# Fitting a minibinder to an archaeal flavodoxin-like protein

The target was a flavodoxin-like domain-containing protein from a Candidatus Heimdallarchaeota archaeon, and the sequence used may represent a single domain of it. Its binding site spanned helices, strands and loops, where aromatic and other nonpolar side chains lay among lysines and arginines.

Target sequence: MSKAIVIYNSRSGNTKEVATKIAEGLGADLVSYKEIPDLKKYDLMVFGTWLIMSTISPAGKKFMKKLDSEAMKGKNVALFITAGSPDQSMKRKGTKILQKDIAFNRMVEILEAKGAKIVKERLTIVGAYKFLPWGSGSKYKGHPTDEELQHSIKFGESLKKKYLK

Starting minibinder, 63 residues long: QDPYMVAMLILLEDLKEQDPEWAERLERMVDRFKREMRRDGRSENSEAQRQEFQDFLEELDRD

All the structures and binding outcomes here came from a model, and none was measured. A script chose the mutations, and each candidate was built on and compared with the best design so far, called the baseline.

At the start, the binder met the target mainly through two helices. Helix 1 ran from target F131 and L132, past R11, W50 and I52, to P58, A59 and K62. Helix 3 lay against target M53, T55, M90 and R92, and the binder's C-terminal end reached target K61, K65 and R106.

## The contact faces of helices 1 and 3

The first candidate, L11K in helix 1, was predicted to diminish binding sharply. The binder's leucine had nestled against target I52 and P58, and with lysine there the model could not place the binder reliably. A likely reason is that a charged amine gives up favorable contact with water when it enters a nonpolar patch, and gets little in return.

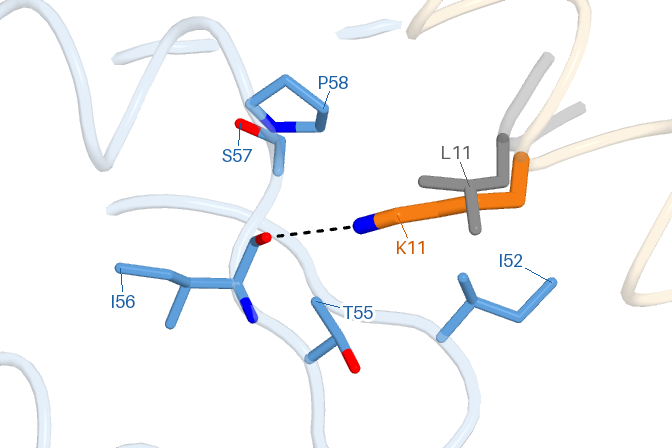
L11K beside target I52, T55 and P58, with the old side chain in gray, the new one in orange and target residues in blue. Only one of the repeated predictions is pictured each time, with dashes for its possible hydrogen bonds; the description keeps to bonds found in a majority of the models.

Q1H at the N-terminus, together with F53L in helix 3, diminished predicted binding. Binder position 1 made no lasting contact as either glutamine or histidine, while position 53 rested on target M53 before and after. An aromatic ring may suit methionine's sulfur better than the smaller leucine does, but neither mutation was tried alone.

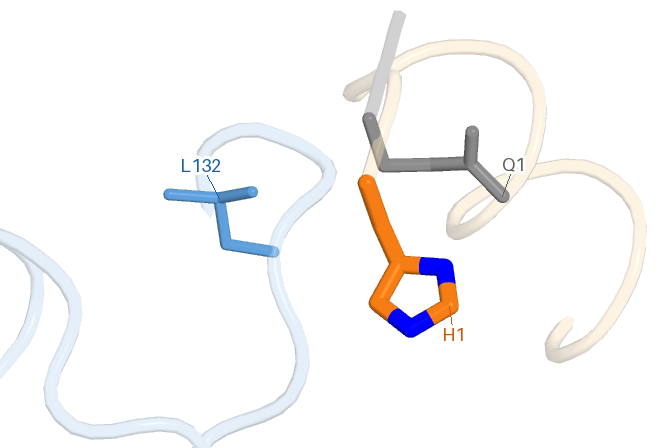
The binder's Q1H mutation, shown with target L132.

Next came L15Y in helix 1 and D61E in helix 3, a pair expected to diminish binding. Binder Y15 kept the leucine's contact with target P58 and added a hydrogen bond to target K61. Binder E61 retained the salt bridge to target R92, but traded its hydrogen bond and packing at target T55 for a bond to S54 and contact with I102.

Elsewhere, binder D14 gained a salt bridge to target R11 but lost its hydrogen bond to the backbone of target A59. With so much shifting at once, the contacts singled out no cause.

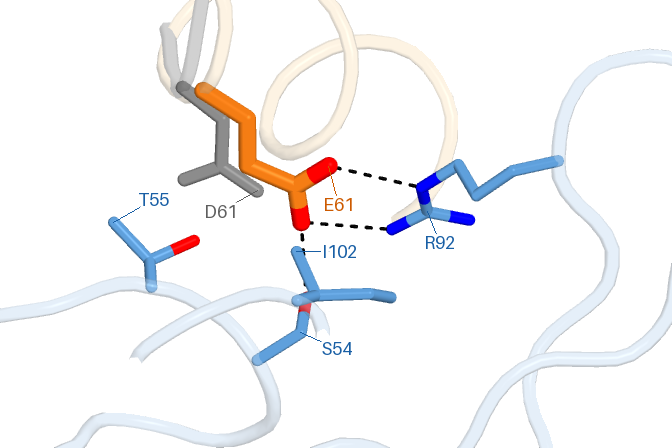
D61E on the binder, among target S54, T55, R92 and I102.

The neighboring helix 1 mutations E13R and D14P greatly diminished computed binding. Binder E13 had formed a salt bridge with target R11, while D14 had touched target P58 and bonded to A59. The candidate had no dependable bound arrangement, and either change could explain that: arginine brings a like charge toward target R11, and proline lacks the backbone NH that a helix uses for hydrogen bonding.

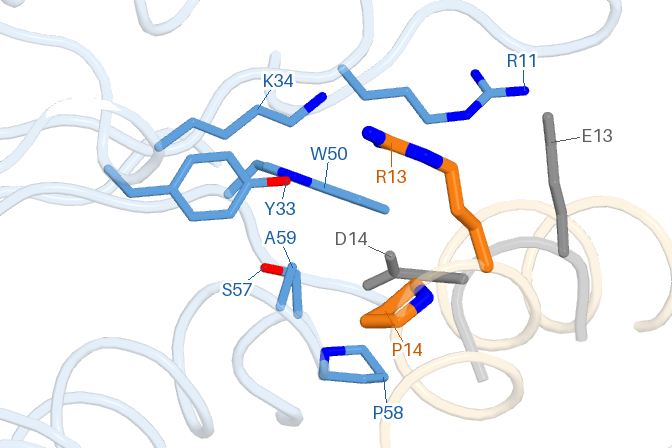
E13R and D14P, overlaid on the earlier design's pose near target R11, W50, P58 and A59.

When D14F in helix 1 was combined with L57Y in helix 3, modelled binding was severely diminished. The binder lost the aspartate that bonded to target A59 and the leucine that leaned on target M53, and the model found no convincing complex. The larger rings may have crowded the interface, though their separate effects were unknown.

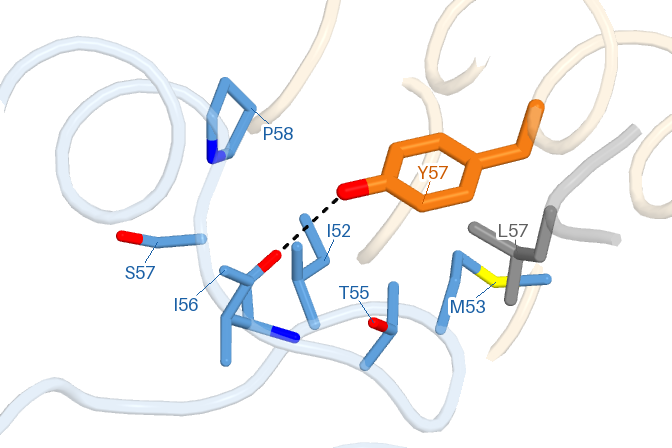
The binder's L57Y mutation, with target I52, M53, T55 and P58.

I10L in helix 1, paired with D63W at the C-terminus, left predicted binding about the same. Binder L10 stayed against target R11 and W50 while exchanging W134 for Y129 and P133. Binder W63 kept the backbone hydrogen bonds to target K65 and R106 and added packing against P58 and K61. The extra contact brought no clear benefit, so the starting design remained the baseline.

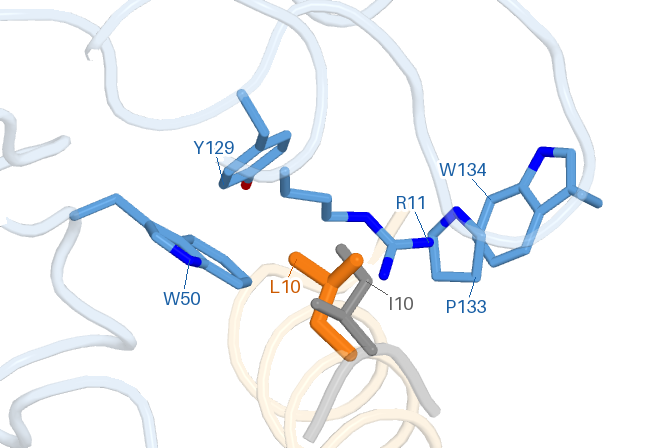
I10L on the binder, surrounded by target R11, W50, Y129, P133 and W134.

## Around target K62 and the methionines

Q18N, further along helix 1, was predicted to boost binding, and it became part of the baseline. Asparagine carries the same amide as glutamine on a chain one carbon shorter. It still lay against target P58, A59 and K62, although the binder's backbone hydrogen bond to K62 disappeared. A shorter side chain may lose less freedom on binding, but the contacts themselves did not explain the gain.

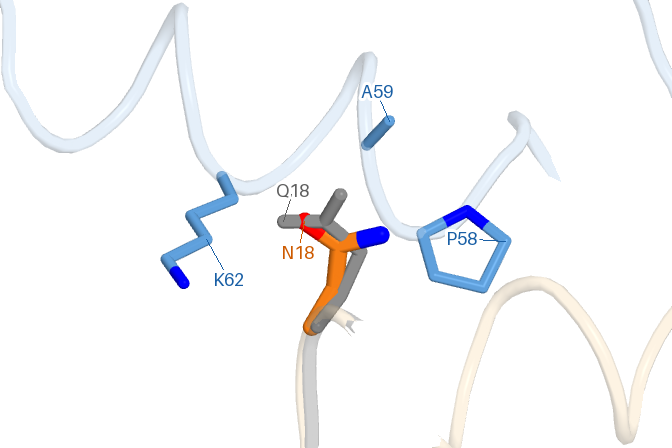
The binder's Q18N mutation beside target P58, A59 and K62.

In helix 3, Q54S made little difference to computed binding and was not kept. The binder's glutamine had rested against target M90, which the smaller serine only grazed. That contact therefore seemed to contribute little.

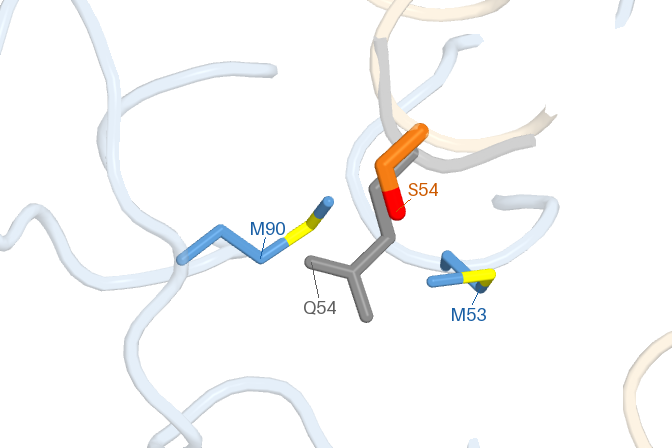
Q54S on the binder, with target M53 and M90.

One helical turn further on, L57S was predicted to diminish binding by a wide margin. The binder's leucine had covered part of target M53, whereas serine merely brushed T55. Binder D61 also lost its hydrogen bond to target T55. Since the tyrosine candidate had fared badly too, albeit with a second mutation, position 57 appeared to suit a nonpolar side chain of about leucine's size.

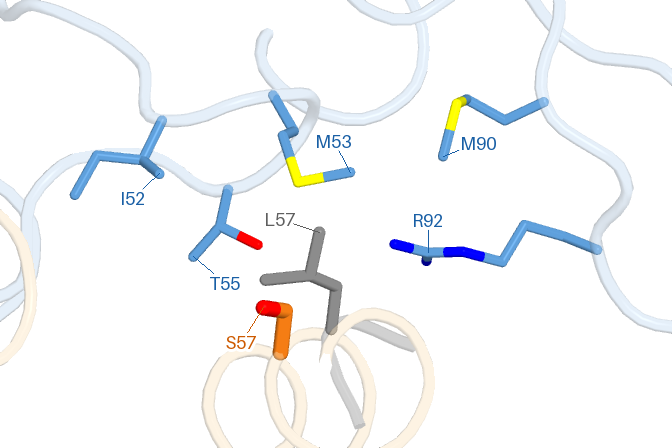
The binder's L57S mutation among target I52, M53, T55, M90 and R92.

## Helix 1, from target F131 to P58

Near the start of helix 1, P3L diminished modelled binding. The binder's proline had only skimmed target L132, P133 and W134, while leucine settled against F131. At the far end of the interface, however, binder D61 lost its salt bridge to target R92, and binder N18 exchanged packing on target K62 for a backbone hydrogen bond. The new contact may have come at the price of shifting the whole binder.

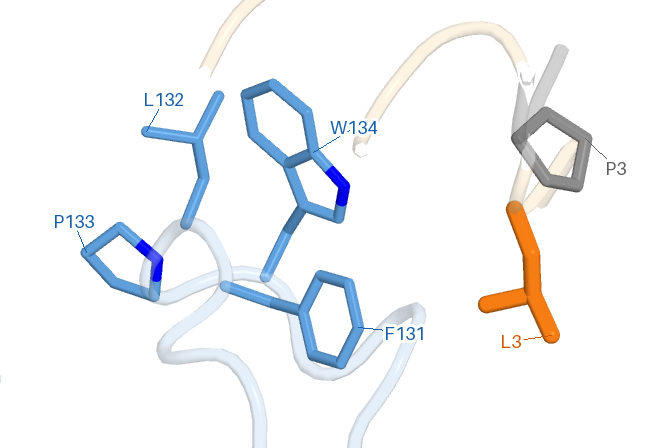
P3L on the binder, next to target F131, L132, P133 and W134.

Another candidate joined L11K to N18Y, both in helix 1, and was expected to diminish binding drastically. Binder L11 had sat against target I52 and P58, and binder N18 against target P58, A59 and K62, but no trustworthy placement emerged after the change. Lysine alone had done similar damage to the starting design, so this result said little about tyrosine at position 18.

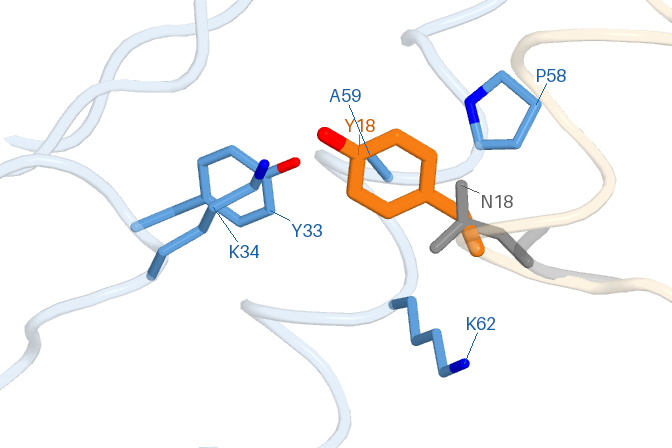
N18Y, superimposed on the earlier design's pose with target Y33, K34, P58, A59 and K62.

On its own, D14L was predicted to diminish binding. Leucine kept the aspartate's contact with target P58 and reached W50, but its side chain could not hydrogen-bond to the backbone of A59. Binder I10 also came away from target R11 and W50. This suggested that extra nonpolar surface was a poor substitute for the acidic group at binder position 14.

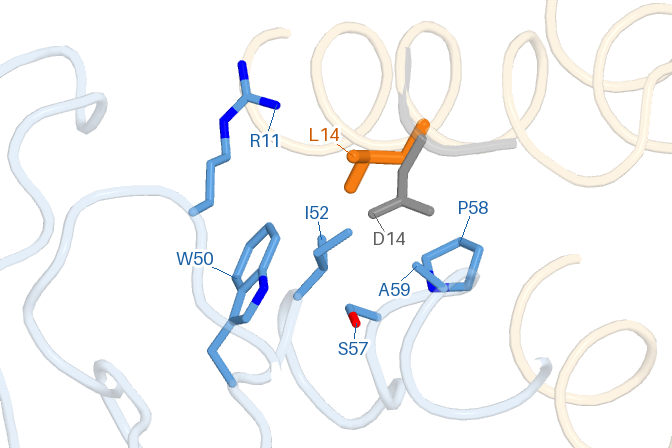
The binder's D14L mutation near target R11, W50, I52, P58 and A59.

## The charged surface at target K61 and R11

S46T in a binder loop and L60Y in helix 3 together boosted predicted binding, and both joined Q18N in the baseline. Position 46 had no persistent contact with the target before or after. Binder L60 had touched target T55 and made a backbone hydrogen bond to K61. Tyrosine preserved these and also spread onto target P58 and K61.

An aromatic ring can lie well against a proline ring and the carbon chain of a lysine. That made L60Y the more plausible contributor, although it was never tested separately.

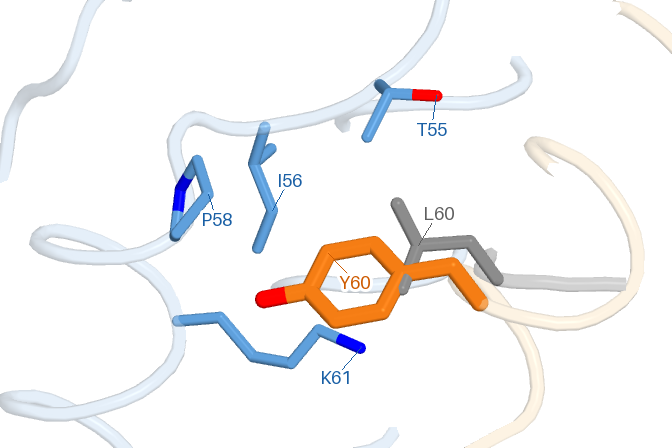
L60Y on the binder, alongside target T55, I56, P58 and K61.

With D14E in helix 1 and Q54L in helix 3, the model predicted a boost in binding, and both were carried forward. Binder E14 gave up the aspartate's bond to target A59, kept contact with P58, and added packing on W50 and a salt bridge to R11. Binder L54 only grazed target M53 and M90, where glutamine had rested on M90. Binder A7 and I10 gained contacts with target M53 and I52, respectively.

Glutamate's extra carbon may have let it reach target W50, as leucine had, while still offering a negative charge to the arginine. The gain nevertheless belonged to the pair.

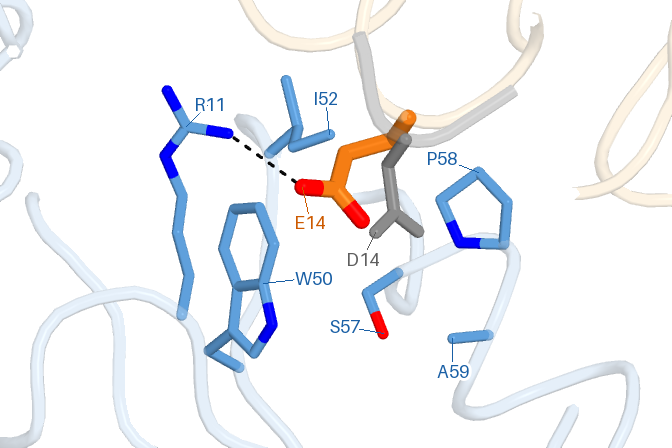
The binder's D14E mutation, with target R11, W50, I52, P58 and A59.

E14R in helix 1 plus E58Q in helix 3 strongly diminished computed binding. Binder R14 still lay against target W50 and P58, but it put a positive charge close to target R11 where the salt bridge had been. Binder Q58 kept the contact with target R92, without glutamate's negative charge. Because the packing survived, poorer charge matching at one or both positions was the likeliest cause.

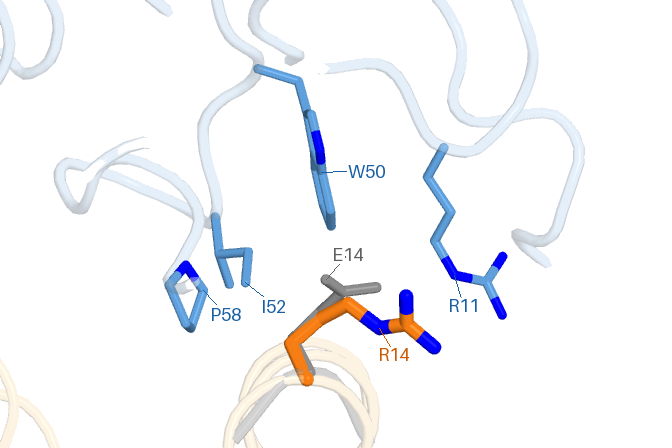
E14R on the binder, beside target R11, W50, I52 and P58.

At the C-terminus, D63L was predicted to diminish binding, so aspartate stayed. Both versions of the binder residue made backbone hydrogen bonds to target K61, K65 and R106, leaving no change in contacts to explain the result. Lost attraction to those positive residues was possible, but the earlier D63W candidate had removed the same charge and held level, perhaps helped by added packing or by I10L.

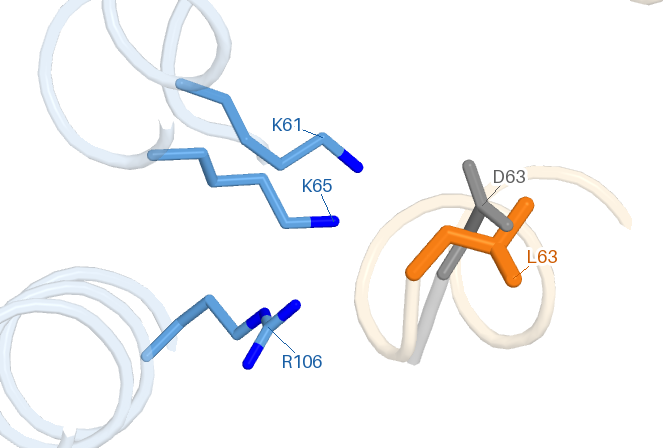
The binder's D63L mutation with target K61, K65 and R106.

## The whole interface

The best design overall carried D14E, Q18N, S46T, Q54L and L60Y. Together they were predicted to boost binding greatly over the start, and the interface was modelled with confidence.

Final sequence: QDPYMVAMLILLEELKENDPEWAERLERMVDRFKREMRRDGRSENTEAQRQEFLDFLEEYDRD

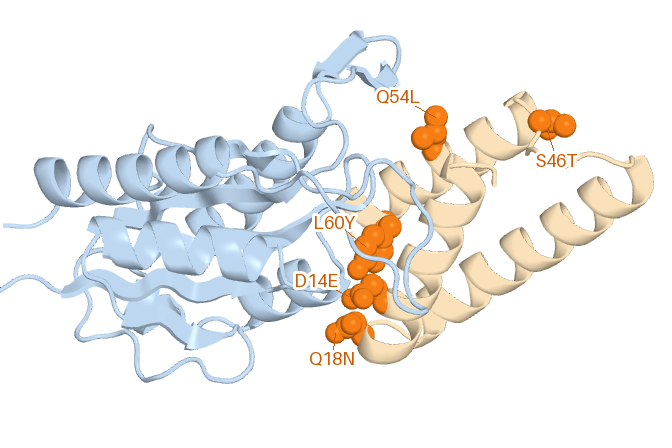
The final complex, with the target in pale blue, the binder in pale orange and side chains that differ from the start as orange spheres.

The predictions favored a closely fitted nonpolar center, with binder L11 against target I52 and P58, and binder F53 and L57 against target M53. Beside it, they favored glutamates at binder positions 13 and 14, facing target R11. Asparagine suited binder position 18, and tyrosine probably suited position 60, on target T55, P58 and K61. Aspartates were worth retaining at binder position 61, which bonded to target T55 and R92, and at position 63. The evidence for positions 13, 53, 60 and 61, and for glutamate at 14, came only from paired mutations, while position 54 seemed tolerant.

On the binder, the predictions argued against lysine at 11, serine at 57 and leucine at 3, 14 or 63. Less directly, they disfavored arginine at 13 or 14, proline or phenylalanine at 14, and tyrosine at 57. Overall, they favored side chains sized to the target's nonpolar patch, with acidic groups placed to reach the arginines around it.